Antibody side chains against a Streptomyces tetratricopeptide repeat protein

The target is a tetratricopeptide repeat protein from Streptomyces: METLRGAHDQLLARKDLRMAARVRVAIGAAHDHLGETDEAVRALREGAAALRDEEATHYEAQALVALADIQERAQGDPQEVRAHLERALEIYEAGGSPRAGELRERLTGGDDVTG

The starting antibody Fv, with each chain numbered sequentially: VH: QVQLQQSGAELVKPGASVKLSCKASGYTFTTYSIYWVKQRPGQGLEWIGEIYPKIDSTNFNEKFKSKATLTVDKSSSTAYMQLSSLTSEDSAVYYCTRPGRKGYWGQGTLVTVSA VL: DIQMTQSPASLSVSVGETVTITCRASENVNKYLAWYQQKQGKSPQLLVYAASTLADGVPSRFSGSGSGTQYSLKINSLQSEDFGSYYCQHTLKRPYTFGGGTKLEIK

Here is the predicted structure of the unmutated complex.
């Protein structure tokens, strides 16, 4: 954790904002691994927003899916989960990504048991 | 049709160990955590811990950290909980559960510790 | 660890009455709060998650509310199948502790 936070601070100081945002997402993943759900959600929200600001939409979509996954496992706000997946779907459809199909099924209550 | 099928009742002696199983079906096993929950007769629910097969991570209630060991067999989609150094306080029904917005539960395994 | 204090511990009520069960967290759980129903001899079943979202198939006479440290489960017009035990659980951070439970009995 401390290594990631140090890297994030150095990237911000150098104004490498795209990479700093990607490290912020990694900080969120580390919090989830440690069972720190609220911190994971905060870091992923901030990372996704920063990636949007940098127009790094492919990385934004990946961060939003990760955020939705964590929130679903923690039985979080389903409206927020849906909003994240809808934004990620918009990005994947615009880019022609095959991942769009999976998100469509997930948003319509498709299989893998729970949507 | 998600199902969590738990192993049968156990009658064991104090000081022994027991390994309980929870076979998952109807979903992609690695995409969700499995939680374990203890319920002594006539008592409430206690969260023991979880295992998340995707990244091989575990988290425990500190009360159970030296009592329980959680493992998975990904090839059989089965989660296991081993309980060690059994005492009468360990006599309970033990549940496995898959978190999420539908909250699937196994049927429970009764463990009776008797001299 | 976050402690969940649930009240009352038990209630004796009649069919048709309205019941409110409360759950207090020792710190803000930010609506990461679920409610479970357990009927005698059965596994728990999810009623409510994210403080106020009904799980699939749960009747609309159940409702959850609250924020911060204070949460409630309300059962309007109690039915005979609603008797049993009710538990809250937070899912903010590990460990995901349960409340002590509320036993709902027929008067």
């Amino acid at each position: 954790m401390e290594t990631l936070r140090g890297a994030h601070d150095q990237l911000l100081a150098r104004k490498d904002l795209r990479m700093a945002a990607r490290v912020r997402v990694a900080i969120g993943a580390a919090h989830d691994h440690l069972g720190e759900t609220d911190e994971a959600v905060r870091a992923l929200r901030e990372g996704a927003a920063a990636l949007r600001d940098e127009e790094a939409t492919h990385y934004e979509a990946q961060a939003l899916v990760a955020l939705a996954d964590i929130q679903e496992r923690a039985q979080g706000d389903p409206q927020e989960v849906r909003a994240h997946l809808e934004r990620a779907l918009e990005i994947y459809e615009a880019g022609g990504s095959p991942r769009a199909g999976e998100l469509r099924e997930r948003l319509t209550g498709g299989d893998d048991v729970t949507g | 049709q998600v199902q969590l099928q738990q192993s049968g009742a156990e009658l064991v002696k104090p000081g022994a160990s027991v390994k309980l199983s929870c076979k998952a079906s109807g979903y992609t096993f690695t995409t969700y955590s499995i939680y374990w929950v203890k319920q002594r007769p006539g008592q409430g629910l206690e969260w023991i811990g979880e295992i998340y097969p995707k990244i091989d991570s575990t988290n425990f209630n500190e009360k159970f950290k030296s009592k329980a060991t959680l493992t998975v067999d990904k090839s059989s989609s089965t989660a296991y909980m081993q309980l060690s150094s059994l005492t009468s306080e360990d006599s309970a029904v033990y549940y496995c559960t898959r978190p999420g917005r539908k909250g699937y539960w196994g049927q429970g395994t009764l463990v009776t510790v008797s001299a | 660890d976050i402690q969940m204090t649930q009240s009352p511990a038990s209630l004796s009520v009649s069919v048709g009455e309205t019941v409110t069960i409360t759950c207090r967290a020792s710190e803000n759980v930010n609506k990461y709060l679920a409610w479970y129903q357990q009927k005698q001899g059965k596994s728990p079943q999810l009623l409510v998650y994210a403080a106020s979202t009904l799980a699939d198939g749960v009747p609309s006479r159940f409702s959850g509310s609250g924020s911060g440290t204070q949460y409630s489960l309300k059962i309007n017009s109690l039915q005979s199948e609603d008797f049993g035990s009710y538990y809250c659980q937070h899912t903010l951070k590990r460990p995901y502790t349960f409340g002590g439970g509320t036993k709902l009995e027929i008067k």

Every structure and binding effect here is computed, not measured.

1. The first step is heavy-chain Y52→R + K54→S + S57→Y, in CDR-H2. Y52 grazes target R73, S57 grazes target H33, and K54 has no steady partner. The prediction is essentially unchanged, so the starting design remains the parent, the design on which swaps are made. Y57 rests against H33, and R52 forms a salt bridge with target D32 but lies near the positive R73, so attraction and repulsion may cancel.

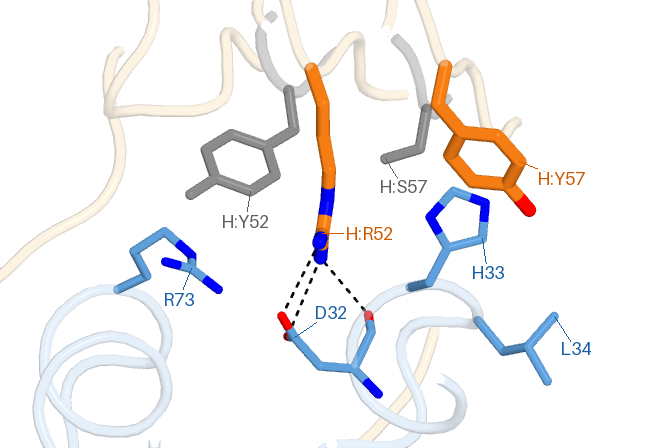
Heavy-chain Y52→R + S57→Y near target D32, H33 and R73, with old side chains gray, new ones orange and target residues blue. Dashes in these pictures mark polar contacts in a single prediction; the discussion ignores those that don't recur across predictions.

2. Light-chain N30→Y + Y32→D alters CDR-L1, where N30 brushes target D38 and Y32 lies against target A74 and G76. The pair comes out far behind in the prediction and is dropped. No reliable binding pose emerges. Losing the aromatic ring is a plausible cause, though the two swaps are not separated.

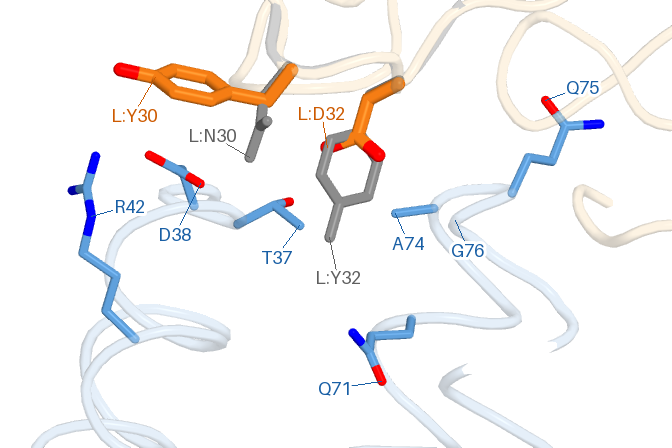
Light-chain N30→Y + Y32→D, overlaid on the parent's pose near target D38, A74 and G76.

3. Light-chain Y32→H + L92→P replaces the same tyrosine and a CDR-L3 leucine that leans on target D38. A large predicted loss follows, and the parent stays. The variant cannot be placed with confidence. Histidine may cover A74 and G76 poorly, proline may distort the loop, or both.

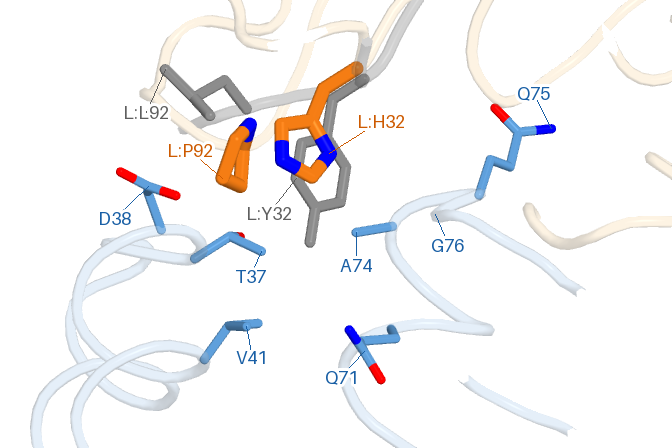
Light-chain Y32→H + L92→P, overlaid on the parent's pose near target D38, A74 and G76.

4. Heavy-chain G26→H + S57→L changes a CDR-H1 glycine with no lasting contact and the serine that skims target H33. The result is about level with the parent and is not kept. L57 settles against H33 and hydrogen bonds appear elsewhere, while H26 stays unengaged. Extra contact with H33 seems to be worth little.

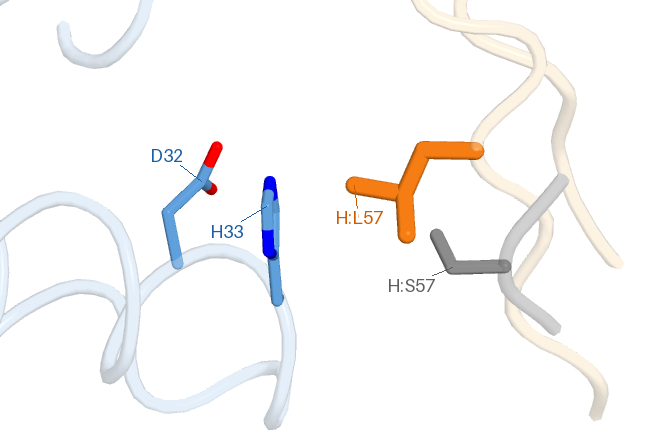
Heavy-chain S57→L beside target D32 and H33.

5. In light-chain Y49→K + L92→H, the framework tyrosine starts against target Q75 and P78, and the leucine against target D38. The combination is predicted to diminish binding sharply and is discarded. With no dependable pose, the cause is uncertain, but a flexible, charged lysine may substitute poorly for a ring lying on proline.

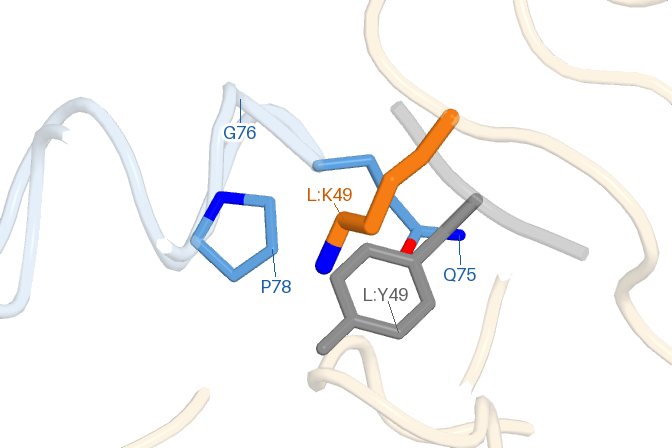
Light-chain Y49→K beside target Q75, G76 and P78.

6. Light-chain Y32→F removes only the hydroxyl from the ring covering target A74 and G76. It is far inferior by the score, so the parent stands. Again no trustworthy pose is found. This single swap suggests that the hydroxyl matters, although the parent's packing contacts do not explain why.

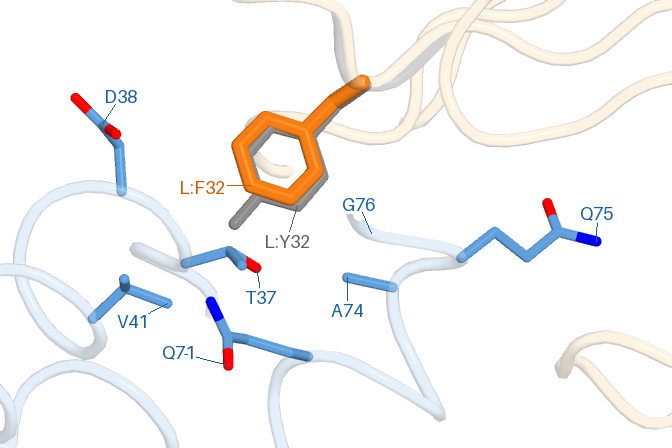
Light-chain Y32→F, overlaid on the parent's pose near target Q71, A74 and G76.

7. Heavy-chain T28→Y + S57→T replaces an unengaged CDR-H1 threonine and the serine at the edge of target H33. Predicted binding hardly moves, and neither swap is kept. Y28 reaches target T114 and G115, and T57 meets H33. The target's terminal residues may be too mobile to reward added packing.

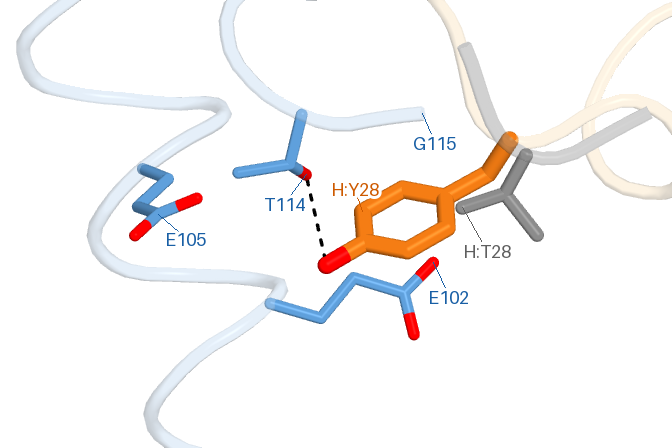
Heavy-chain T28→Y near target T114 and G115, with the parent overlaid on the new pose.

8. This step combines heavy-chain Y32→T + N59→D with light-chain Y32→K. Heavy-chain Y32 grazes target T114 and G115, N59 grazes target H33 to G35, and light-chain Y32 covers target A74 and G76. The set is expected to reduce affinity greatly and is dropped. No pose is reliable. Given step 6, losing the light-chain tyrosine could be enough, though the other swaps may contribute.

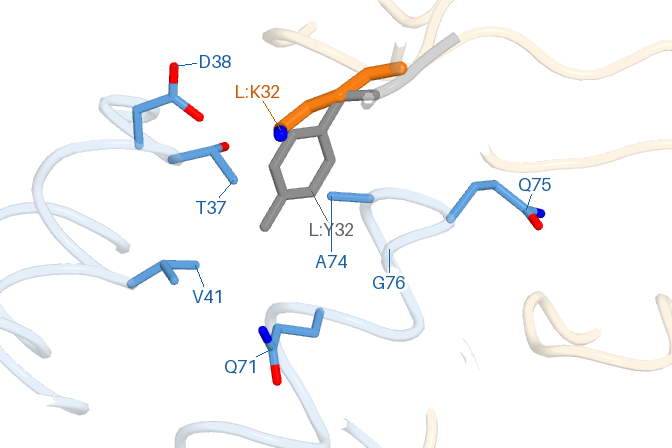
Light-chain Y32→K near target Q71, A74 and G76.

9. Light-chain L92→H + Y96→W changes CDR-L3, where L92 touches target D38 and Y96 hydrogen-bonds to target T37. The pair comes out ahead in the prediction and becomes the parent. H92 still rests on D38, while W96 trades the hydrogen bond for packing against target A74. The larger ring may suit alanine's small nonpolar side chain, but neither swap is tested alone.

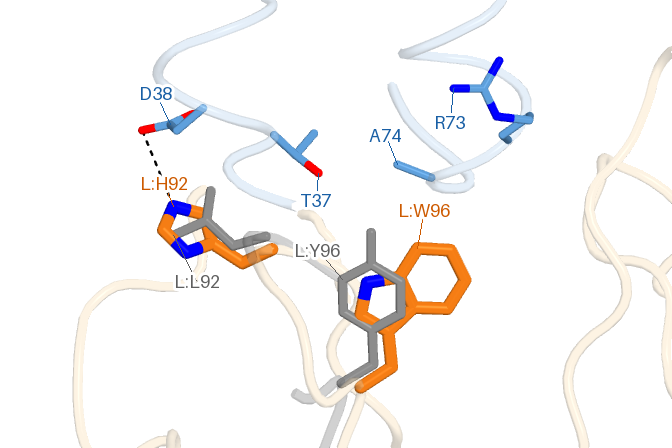
Light-chain L92→H + Y96→W beside target T37, D38 and A74.

10. Heavy-chain K54→E + R98→K involves a lysine that brushes target D69 and a CDR-H3 arginine with no steady target partner in this parent. The predicted loss is large, and both are rejected. Neither new residue engages the target, but heavy-chain G100 loses its backbone hydrogen bond to target Q75. An indirect shift of CDR-H3 may be responsible.

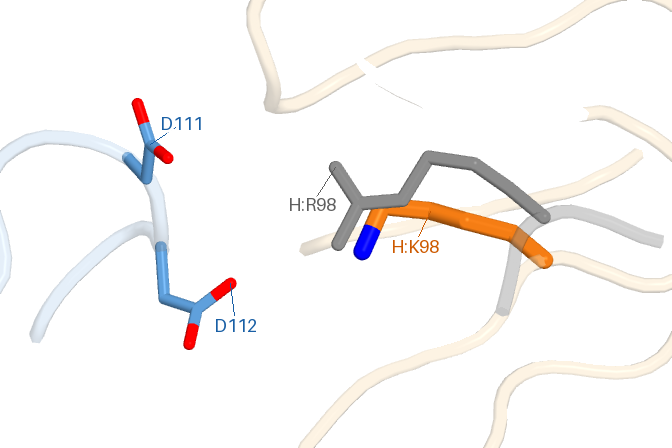
Heavy-chain R98→K with target D111 and D112.

11. Light-chain N30→T replaces an asparagine that now hydrogen-bonds to target D38. The swap is predicted to boost binding and is carried forward. T30 has no lasting contact, but light-chain H92 gains a backbone-to-backbone hydrogen bond with D38. Releasing the aspartate may let CDR-L3 sit more favorably.

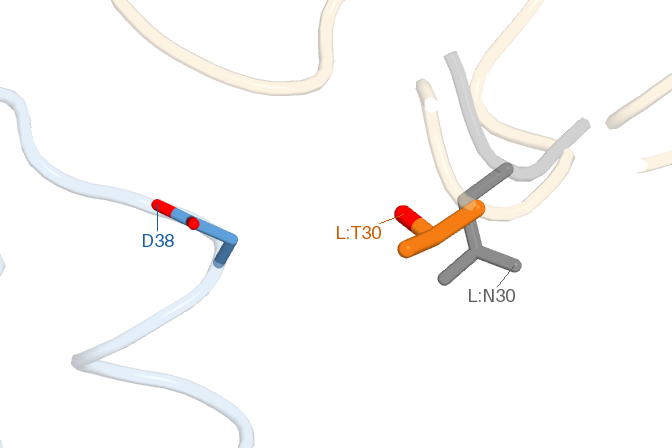
Light-chain N30→T near target D38.

12. Heavy-chain R98→S accompanies the light-chain reversion H92→L. In this parent, R98 forms salt bridges with target D111 and D112, and H92 both touches and hydrogen-bonds to target D38. The variant is superior by the score and takes over as parent. S98 makes no steady contact, while L92 lies against target T37 and D38, its backbone bonding to T37. The salt bridges seem dispensable, perhaps because they are exposed to water, but the credit cannot be divided between the swaps.

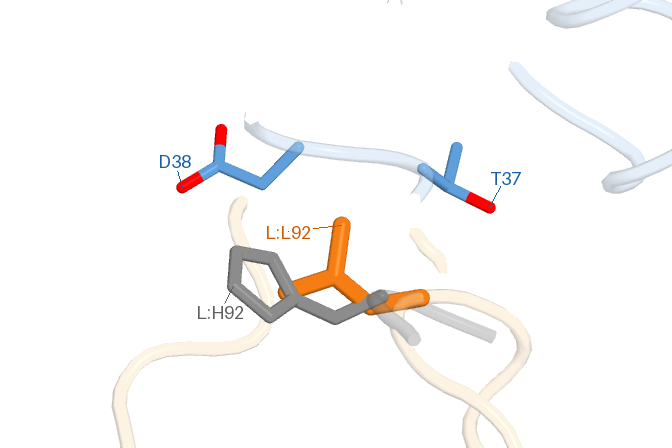
Light-chain H92→L beside target T37 and D38.

13. Heavy-chain Y52→R now comes alone, replacing a tyrosine that lies on target R73 and hydrogen-bonds to it. It is expected to reduce affinity and is not kept. R52 pairs with target D32 but brings its positive charge near R73. Here the salt bridge apparently fails to repay the repulsion and the lost contacts.

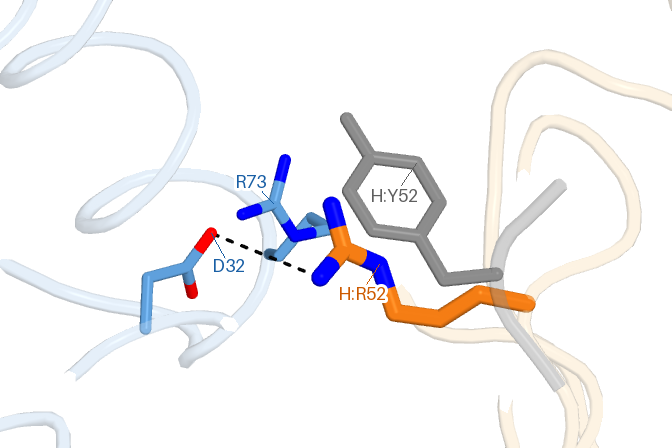
Heavy-chain Y52→R with target D32 and R73.

14. Heavy-chain G103→R adds a long side chain at a CDR-H3 position with no stable target contact. The prediction is roughly a tie, leaving the parent in place. R103 hydrogen-bonds to target Q75 while heavy-chain G100 loses its bond to that residue, so one interaction probably just replaces another.

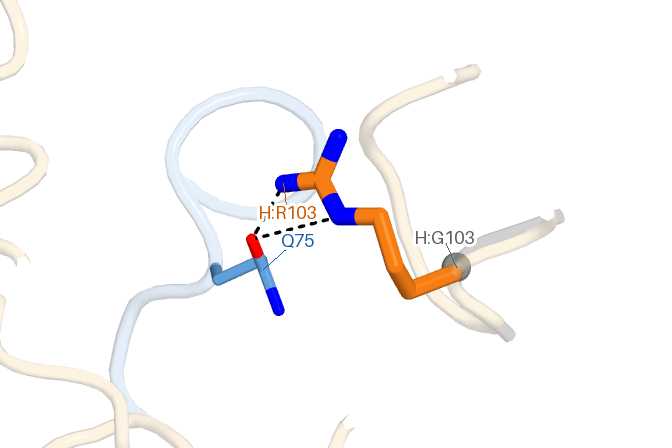
Heavy-chain G103→R beside target Q75.

15. Heavy-chain Y52→R + G103→R changes both the tyrosine on target R73 and the unengaged glycine. Together they come out far behind in the prediction and are set aside. R52 again sits near target D32 and R73, but R103 only grazes target Q75, and the heavy-chain G100 bond is still lost. Leaving that bond unreplaced may compound the cost seen in step 13.

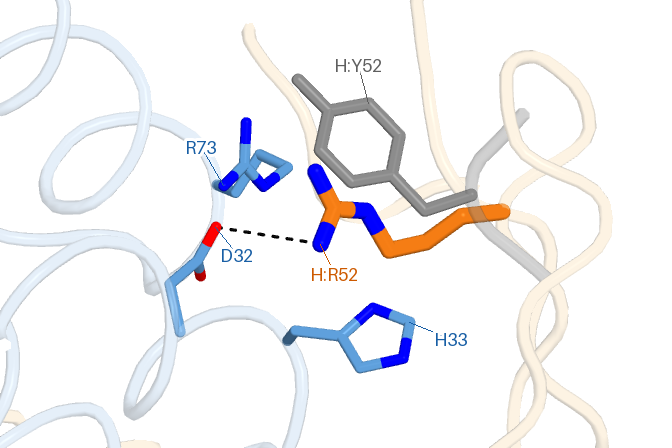
Heavy-chain Y52→R near target D32, H33 and R73.

16. Heavy-chain Y52→R + P99→Q joins light-chain K93→N. Y52 holds target R73, P99 in CDR-H3 rests on target Q75, and K93 in CDR-L3 skims target G35. The outcome is a predicted gain, and all three are kept. R52 bridges to target D32 and now packs against R73 despite their like charges, while Q99 hydrogen-bonds to the R73 backbone. N93 lies against target E36 and D38, bonding to the T37 and D38 backbone and the D38 side chain. The two amides may outweigh the cost of R52, though their effects are not isolated.

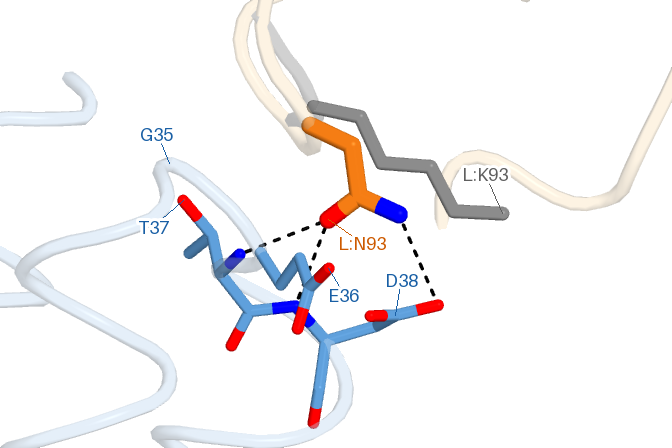
Light-chain K93→N beside target G35, E36, T37 and D38.

The best design overall comes from step 16 and is far superior to the start by the score, with a confidently modelled interface. It carries heavy-chain Y52→R + R98→S + P99→Q and light-chain N30→T + K93→N + Y96→W.

Its sequence: VH: QVQLQQSGAELVKPGASVKLSCKASGYTFTTYSIYWVKQRPGQGLEWIGEIRPKIDSTNFNEKFKSKATLTVDKSSSTAYMQLSSLTSEDSAVYYCTSQGRKGYWGQGTLVTVSA VL: DIQMTQSPASLSVSVGETVTITCRASENVTKYLAWYQQKQGKSPQLLVYAASTLADGVPSRFSGSGSGTQYSLKINSLQSEDFGSYYCQHTLNRPWTFGGGTKLEIK

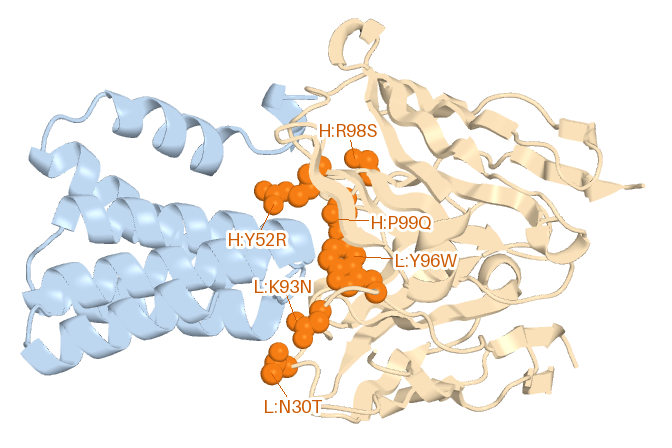
The final complex, with the target pale blue, the binder pale orange and side chains that differ from the start as orange spheres.

The predictions favor a binder that grips two stretches of this target, mainly through the light chain. Along target R73 to P78, they favor aromatic rings at light-chain Y32, Y49 and W96, supported by hydrogen bonds to the target backbone from light-chain A50 and T91 and heavy-chain Q99. Along target G35 to D38, they favor close packing and hydrogen bonds from light-chain L92, N93 and R94, with threonine preferred to asparagine at nearby light-chain position 30. The support for W96, Q99 and N93 comes only from combined swaps.

Above all, the predictions argue against replacing light-chain Y32, even with phenylalanine, and they suggest caution with CDR-H3 changes that give up a hydrogen bond without supplying another. Heavy-chain R52 and R101 form salt bridges with target D32 and D111, but R52 alone is a predicted loss, so a new charge must be judged against all its neighbors. Extra bulk against target H33 or the target's C-terminus brings no clear predicted benefit.